Client: A lone methionine stands out in a mostly helical site on our target, a ferritin-like diiron domain-containing protein.

The target sequence is: MKDLKGTKTEKNLMEAFAGESQARNKYTYFASKAKKEGYEQIASIFLETAENEKEHAKLHFKKLEGIGNTIDNLKAAAAGENFEWTEMYPRMAKDAREEGFEEIAKMFEGIAEIEKGHEARYQKLLKI

The starting binder, a nanobody, is: QVKLEESGGGLVQAGGSLRLSCAASERTFSYYNMAWFRQAPGAEREFVAVIRSNGGKTYYADSVKGRFTISRDNAKVTVYLQMNNLKREDTAVYFCAVSPGSAIISGPEFFNYWGQGTQVTVSS

Computed backbone of the complex, before any changes:
């Protein structure tokens, strides 16, 4: 198999994975709104489409070799959660506060605390 | 929080060799994919090599295949780049970078932590 590293195809696969992952999430929120408004068939269609987008995202992620064995995936998840609560969300909260978005800053800080708990949970599983 | 420090750069004649080192501060170093990038004056950072967190599968840019070898020593919390048969076009600042994700992606925008860089200059 030809090596993907440094190719437009590698970048396109990651872009597609991200876009399909976002669409999947958005469609579940659209379905919830449609259901509250009494449009059950439309809500069902959004959910069905969201499931398709999840499967498309998985195809792209597999081509990027994103799924290893369970131990590898736990390590990747723990590292990702650690980055989010130690670097990403604190930086985002600082930026939001400096720009005057105090409620958004507090939201980022609250989510960071949740991600810290997620990392701790993954680390505990790695010790079994 | 991962801090990365590169070393081993310097001036070398074409055809020569250098070994770059990148020391990391984080004990869960084995959880990260590790990469080297380089940046020539006036150019964008370009991918050089990457080694996976889980057993060392490696990937190289075509321009360095067969000449460069990436390796890691998790006990020493260090990644290396052995550069052989150096050419003038290898002249650049070399950066160590890490990604906590499971996928191996060569774009610099997908790496979370970066070192300060070490200069490699290849003369005639």
């Amino acid at each position: 198999m030809k090596d993907l590293k440094g190719t437009k195809t590698e970048k396109n696969l990651m872009e597609a994975f991200a876009g399909e992952s976002q669409a999947r999430n958005k469609y579940t929120y659209f379905a919830s709104k449609a259901k509250k408004e009494g449009y059950e068939q439309i809500a069902s269609i959004f959910l069905e489409t969201a499931e398709n987008e999840k499967e498309h995202a998985k195809l792209h992620f597999k081509k990027l070799e994103g799924i290893g064995n369970t131990i590898d995936n736990l390590k990747a998840a723990a590292a990702g959660e650690n980055f989010e609560w130690t670097e990403m969300y604190p930086r985002m909260a600082k930026d939001a506060r400096e720009e005057g978005f105090e409620e958004i800053a507090k939201m980022f800080e609250g989510i960071a605390e949740i991600e810290k708990g997620h990392e701790a949970r993954y680390q505990k599983l790695l010790k079994i | 929080q991962v801090k990365l420090e590169e070393s081993g750069g310097g001036l070398v004649q074409a055809g020569g060799s250098l070994r770059l080192s990148c020391a990391a501060s984080e004990r869960t170093f084995s959880y990260y994919n590790m990469a080297w990038f380089r940046q020539a004056p006036g150019a964008e950072r370009e991918f050089v090599a990457v080694i996976r967190s889980n057993g060392g599968k490696t990937y190289y840019a075509d321009s360095v295949k067969g000449r460069f070898t990436i390796s890691r020593d998790n006990a020493k919390v260090t990644v290396y780049l052995q550069m052989n048969n150096l050419k003038r076009e290898d002249t650049a600042v070399y950066f160590c970078a890490v990604s906590p994700g499971s996928a191996i992606i060569s774009g610099p925008e997908f790496f979370n932590y970066w070192g300060q860089g070490t200069q490699v200059t290849v003369s005639s």

Consultant: The structures and binding effects we discuss all come from computation, so none is an experimental finding. Numbering runs sequentially along each chain, with no antibody scheme. Each mutant is built on and compared with the reference, the best design so far.

Client: First comes K57N/S106Y. In the binder's CDR2, K57 forms a salt bridge with target E65. In CDR3, S106 rests against target K5 and hydrogen-bonds to E10 and the G6 backbone. What happens?

Consultant: The mutant ranks far worse, with no reliable predicted pose. Asparagine gives up the charge and tyrosine may be too bulky for the serine's place, so either could be responsible.

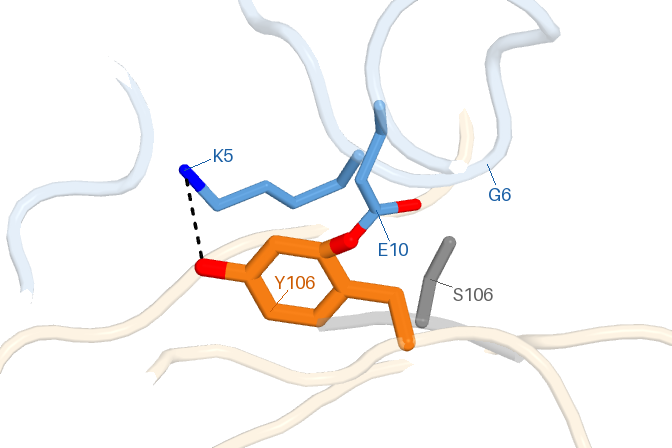
S106Y is shown with the old side chain gray, the new one orange, and target K5, G6 and E10 blue. Here and below, any dashes link polar atoms that lie close in one sampled model; the text goes by what most predictions agree on, which may be fewer bonds.

Client: What about N54R/I104E? N54 in CDR2 touches and hydrogen-bonds to target D72. I104 in CDR3 lies against target K5 and bonds to it through the backbone.

Consultant: It ranks worse. Its placement is uncertain, so contacts cannot tell us whether either new charge is to blame.

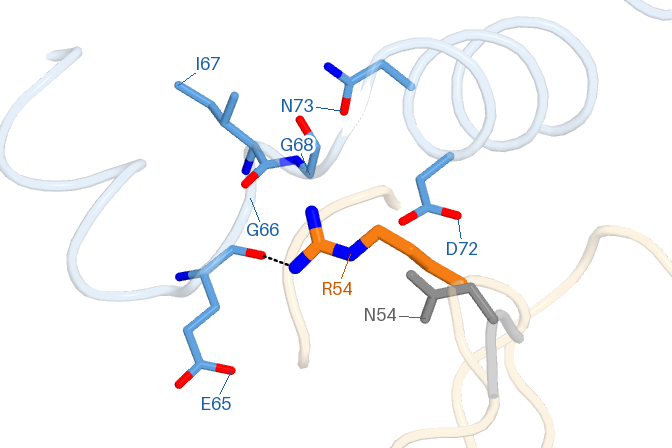
N54R is shown with target E65 to G68, D72 and N73.

Client: And S106Y alone, at the serine that meets target K5, G6 and E10?

Consultant: A weaker binder is expected, again without a dependable pose. The ring probably crowds out the serine's hydrogen bonds. The drop is smaller than with K57N included, suggesting that binder K57 also contributes.

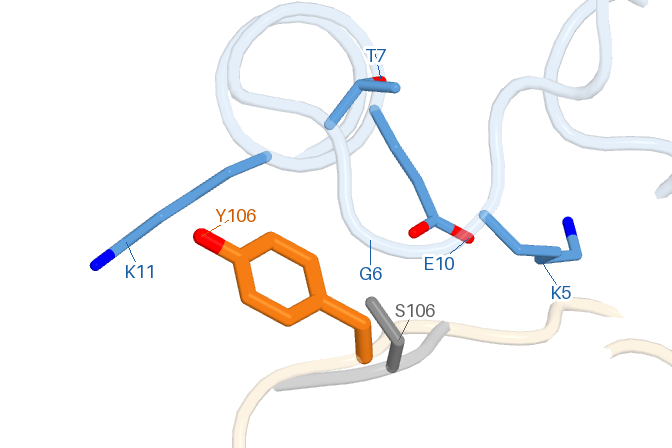
S106Y is shown with target K5, G6, T7, E10 and K11.

Client: Next is P100A/F110Y in CDR3. P100 sits against target A79 and G80, and F110 against the methionine, M14.

Consultant: This one ranks better and becomes the reference. A100 touches target A79, and Y110 stays on M14. Alanine may relax the loop, while tyrosine keeps a ring against the methionine and adds a polar edge, but neither can be credited separately.

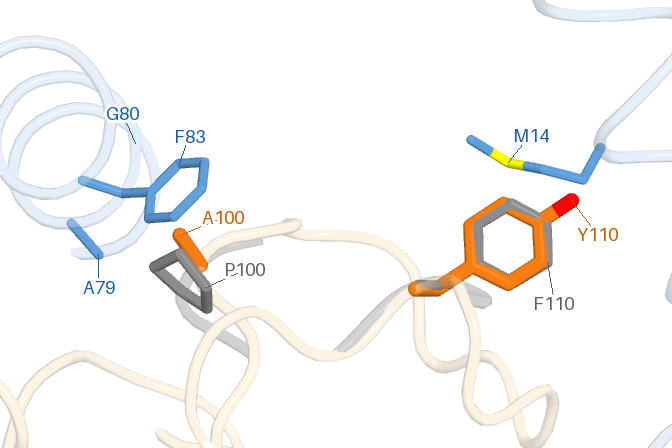
P100A/F110Y is shown with target M14, A79, G80 and F83.

Client: How does G101R/S102A fare in the same loop? G101 has no steady target contact, while S102 touches target G66 and hydrogen-bonds to its backbone.

Consultant: It ranks worse. R101 reaches target M14, A102 touches G66 without the hydrogen bond, and contact with target L64 passes from binder I105 to A103. Losing that bond or glycine's flexibility may outweigh the added packing.

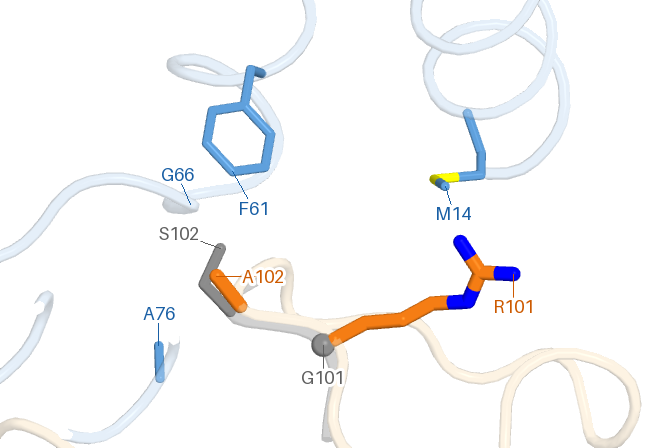
G101R/S102A is shown with target M14, F61, G66 and A76.

Client: Then S106T/Y110R, changing the serine bonded to target G6 and E10 and the ring on target M14?

Consultant: The result is expected to be a far weaker binder, and no convincing pose emerges. Threonine's extra methyl may crowd the site, or charged arginine may suit the methionine poorly.

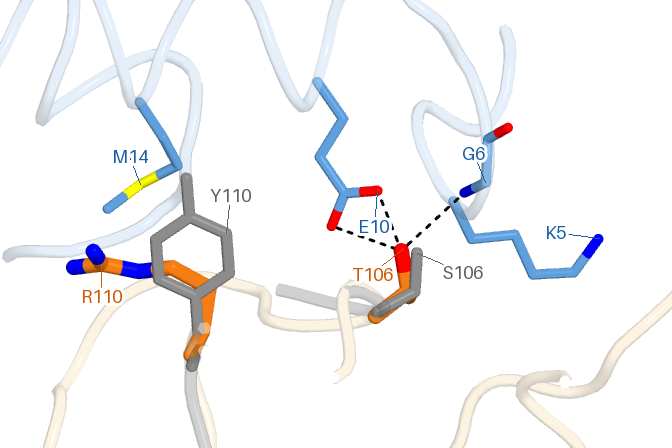
S106T/Y110R is shown with target K5, G6, E10 and M14.

Client: What does I104Y do? The isoleucine leans on target K5, with a backbone hydrogen bond to it.

Consultant: The mutant ranks worse and cannot be placed with confidence. A large, rigid ring might pull the backbone out of bonding position.

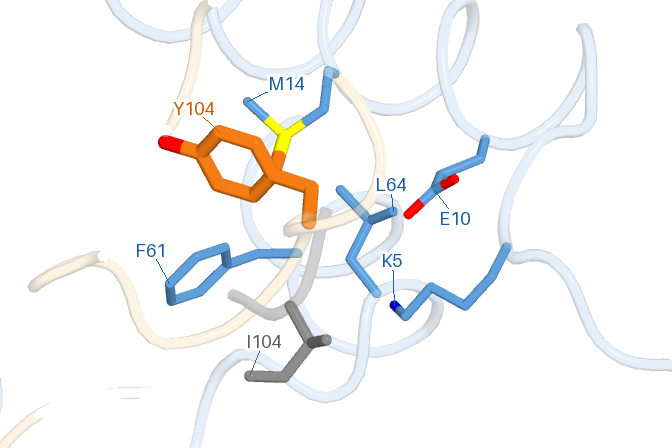
I104Y is shown with target K5, E10, M14, F61 and L64.

Client: And I105L next door, where isoleucine nestles against target E10, M14 and L64?

Consultant: That ranks better and is carried forward. Leucine keeps the same partners, while binder Y59 gains contact with target D3, and binder I104 with target E65. Moving the side chain's branch point probably lets the loop settle more snugly on this largely hydrophobic patch.

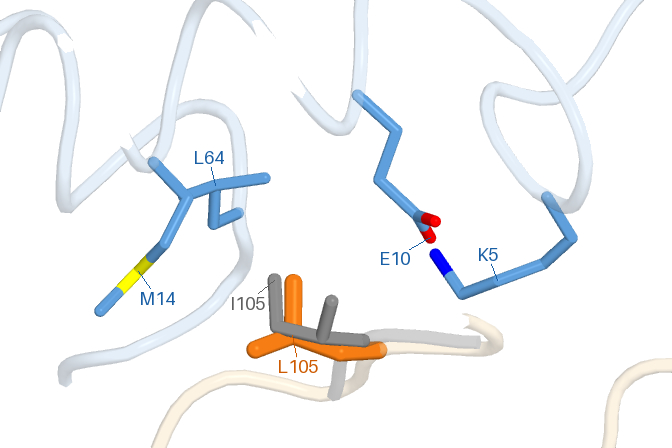
I105L is shown with target K5, E10, M14 and L64.

Client: Consider Y59L/A103K. Y59 in CDR2 contacts target D3 and K5 and hydrogen-bonds to E65. A103 in CDR3 only grazes target F61, L64, E65 and G66.

Consultant: It ranks far worse, leaving no trustworthy pose. Leucine cannot supply tyrosine's hydrogen bond, and lysine may not fit where alanine does. Their effects cannot be separated here.

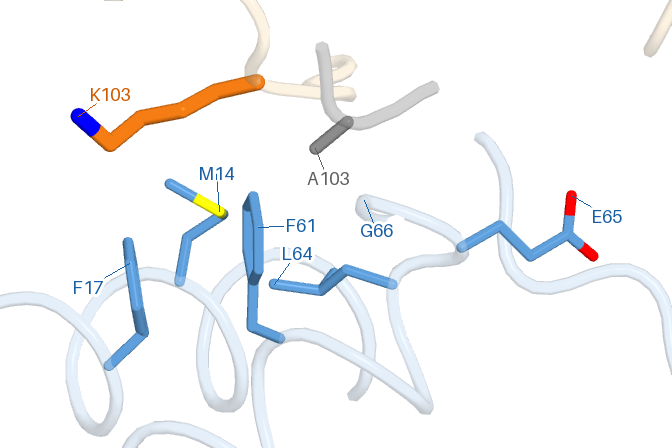
A103K is shown with target M14, F17, F61, L64, E65 and G66.

Client: What about Y31S in CDR1? The tyrosine lies across target K75, A78, Q123 and L126 and hydrogen-bonds to Q123.

Consultant: We expect a weaker binder. S31 retains only target K75, and binder Y59 loses touch with target D3. Serine appears too short to span these helical positions.

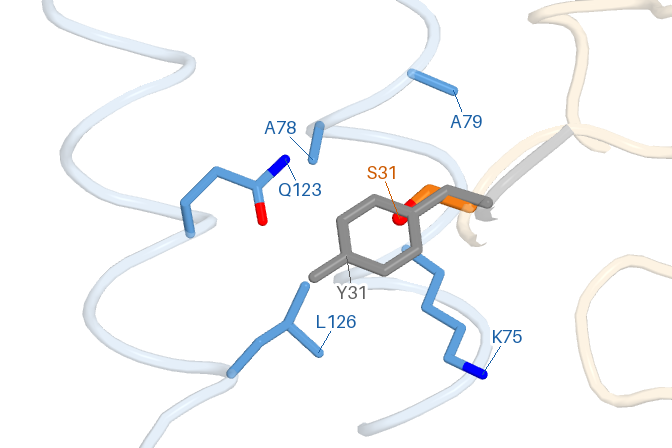
Y31S is shown with target K75, A78, A79, Q123 and L126.

Client: How about S106R, where the serine touches target K5 and bonds to G6 and E10?

Consultant: It ranks far worse, with the pose unresolved. Arginine could in principle pair with target E10, but it is probably too long for this spot, and it brings a positive charge near K5.

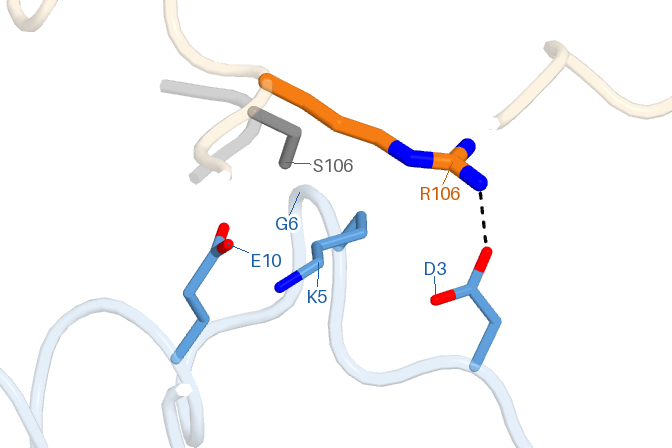
S106R is shown with target D3, K5, G6 and E10.

Client: Y31W/S106T replaces both the tyrosine bonded to target Q123 and the serine bonded to target G6 and E10. How does it compare?

Consultant: A much weaker binder is expected, and its orientation is unclear. S106T is common to this mutant and S106T/Y110R, which casts suspicion on it, but tryptophan also lacks tyrosine's hydroxyl.

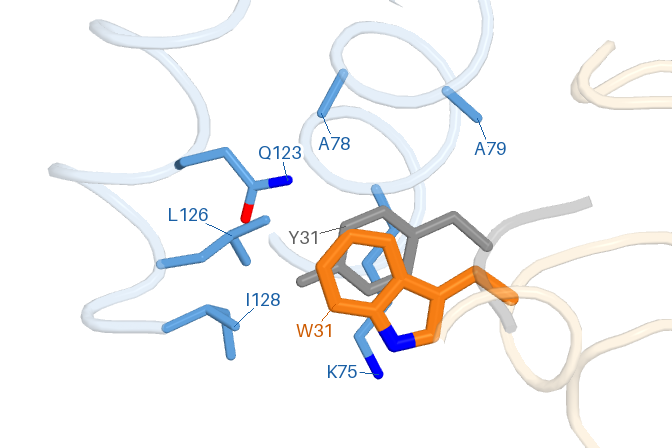
Y31W is shown with target K75, A78, A79, Q123, L126 and I128.

Client: Now Y32S/I104L. In the reference, Y32 of CDR1 touches target A79 and hydrogen-bonds to its backbone and to N82. I104 contacts target K5 and E65, with backbone hydrogen bonds to K5 and L64.

Consultant: The pair ranks better and becomes the reference. S32 only brushes target A79, while L104 keeps the backbone bonds and the E65 contact. Binder K3, in the framework, gains a salt bridge to target E87, and binder Y59 now presses against E65. Binder T28 and A100 lose their contacts with target N82 and A79, respectively. The nanobody may be seating itself a little differently, through either replacement or both.

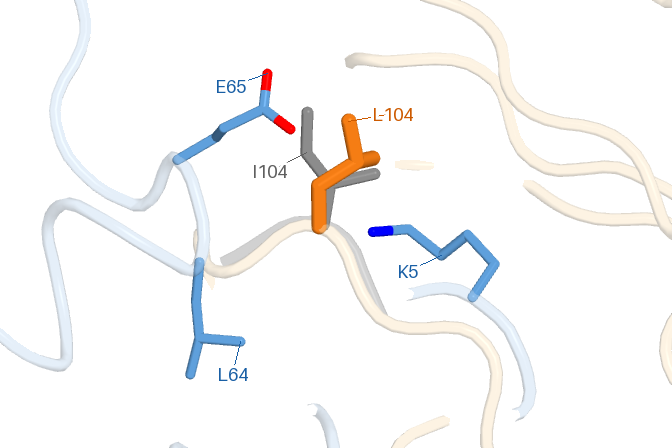
I104L is shown with target K5, L64 and E65.

Client: What of Y31L/N54T? Y31 still spans target K75, A78, Q123 and L126, and N54 hydrogen-bonds to target D72.

Consultant: This mutant ranks far worse. T54 keeps the bond and adds packing against target D72 and K75, but L31 reaches only K75. The lost tyrosine contacts seem the likelier cause.

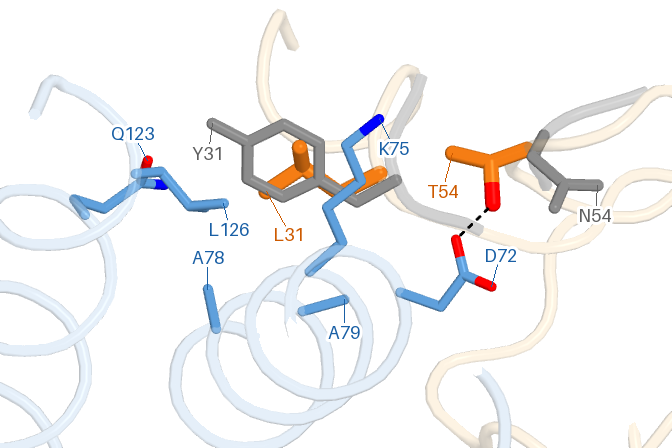
Y31L/N54T is shown with target D72, K75, A78, A79, Q123 and L126.

Client: And Y31F, which removes just the hydroxyl from the tyrosine bonded to target Q123?

Consultant: It is expected to be a far weaker binder. The ring still meets target K75, A78 and L126, but both the bond and the packing with Q123 disappear. That points to the hydroxyl as an important anchor.

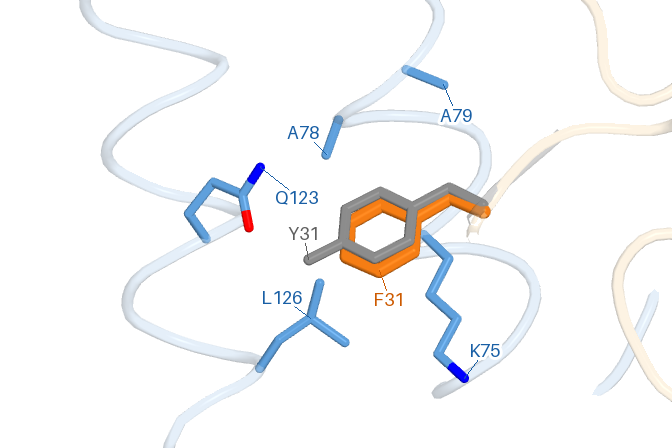
Y31F is shown with target K75, A78, A79, Q123 and L126.

Client: How does S32Y/N54T do? S32 hardly meets target A79, and N54 bonds to target D72.

Consultant: It ranks worse. Y32 rests on target A79 and hydrogen-bonds to N82 and the A79 and F83 backbones, while T54 holds D72 and touches K75. Binder T28 and A100 regain their contacts, but binder K3 loses target E87 and binder L104 loses target E65. Those losses may outweigh the new bonds.

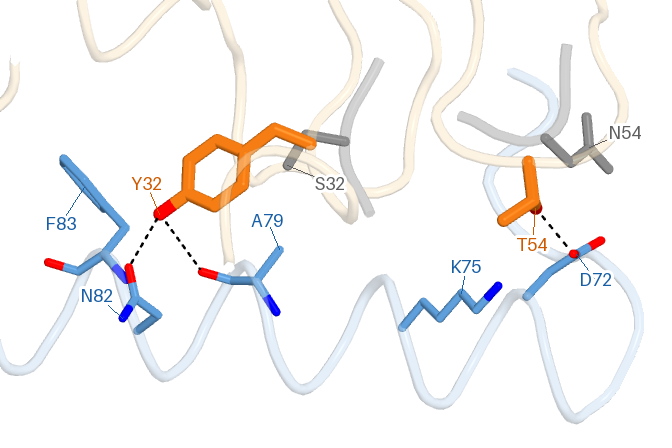
S32Y/N54T is shown with target D72, K75, A79, N82 and F83.

Client: And S32Y/S102A, changing the serine near target A79 and the one bonded to the target's G66 backbone?

Consultant: A weaker binder is expected. Y32 again bonds to target A79, N82 and F83, and A102 touches F61 and G66. The G66 hydrogen bond and the salt bridge from binder K3 to target E87 both vanish, and either loss could explain the decline.

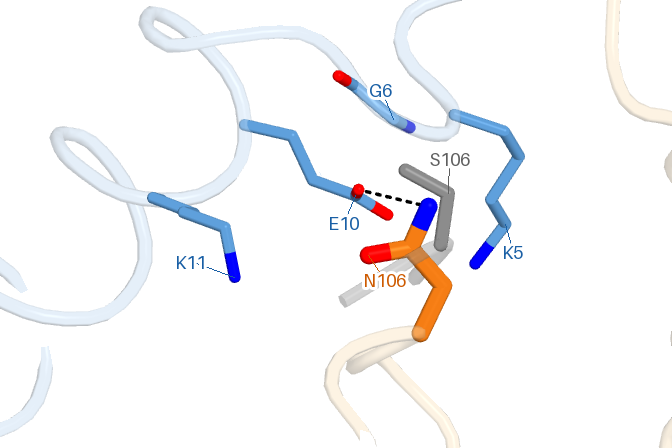
S106N is shown with target K5, G6, E10 and K11.

Client: I also have S106N, which precedes S32Y/S102A in the series and shares its reference. The serine touches target K5 and bonds to G6 and E10.

Consultant: S106N ranks far worse, with no reliable pose. Even a modestly larger polar side chain seems unable to reproduce serine's fit. Neither it nor the subsequent S32Y/S102A is carried forward.

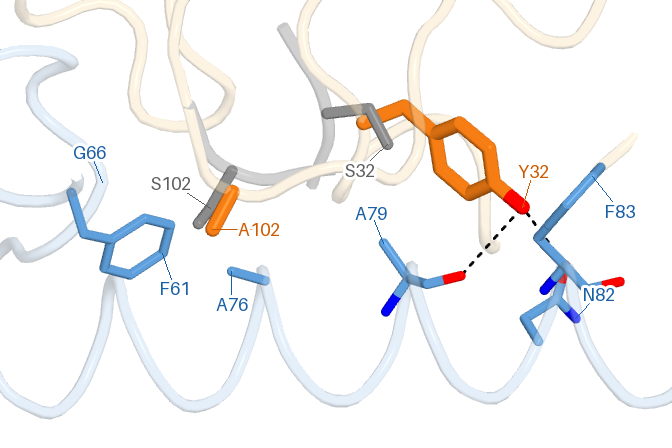
S32Y/S102A is shown with target F61, G66, A76, A79, N82 and F83.

Client: Which design is best overall?

Consultant: The one carrying Y32S/P100A/I104L/I105L/F110Y, which ranks far better than the start and has a confidently predicted interface. Its sequence is: QVKLEESGGGLVQAGGSLRLSCAASERTFSYSNMAWFRQAPGAEREFVAVIRSNGGKTYYADSVKGRFTISRDNAKVTVYLQMNNLKREDTAVYFCAVSAGSALLSGPEYFNYWGQGTQVTVSS

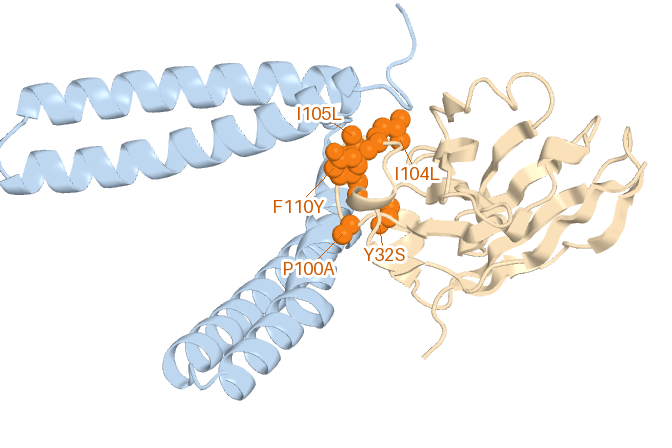
The whole final complex is shown with the target pale blue, the binder pale orange, and side chains that differ from the start as orange spheres.

Client: So what does this target want from a binder?

Consultant: The predictions favor tyrosine at binder position 31, with its ring across target K75, A78 and L126 and its hydroxyl at Q123, and serine at 106, bonded to target G6 and E10. They favor leucine at 105 and an aromatic ring at 110 against target M14, plus an aliphatic residue at 104 whose backbone bonds to target K5 and L64. Mutants with paired replacements suggest, less firmly, keeping binder Y59 and K57 near target E65, S102 at target G66 and N54 at target D72, with small residues at 32, 100 and 103.

They argue against enlarging binder position 106, removing the tyrosine hydroxyl at 31 or placing tyrosine at 104. Every mutant that adds a charge to CDR3 also ranks worse, although most carry another replacement too. Extra hydrogen bonds alone are not enough when contacts elsewhere are lost.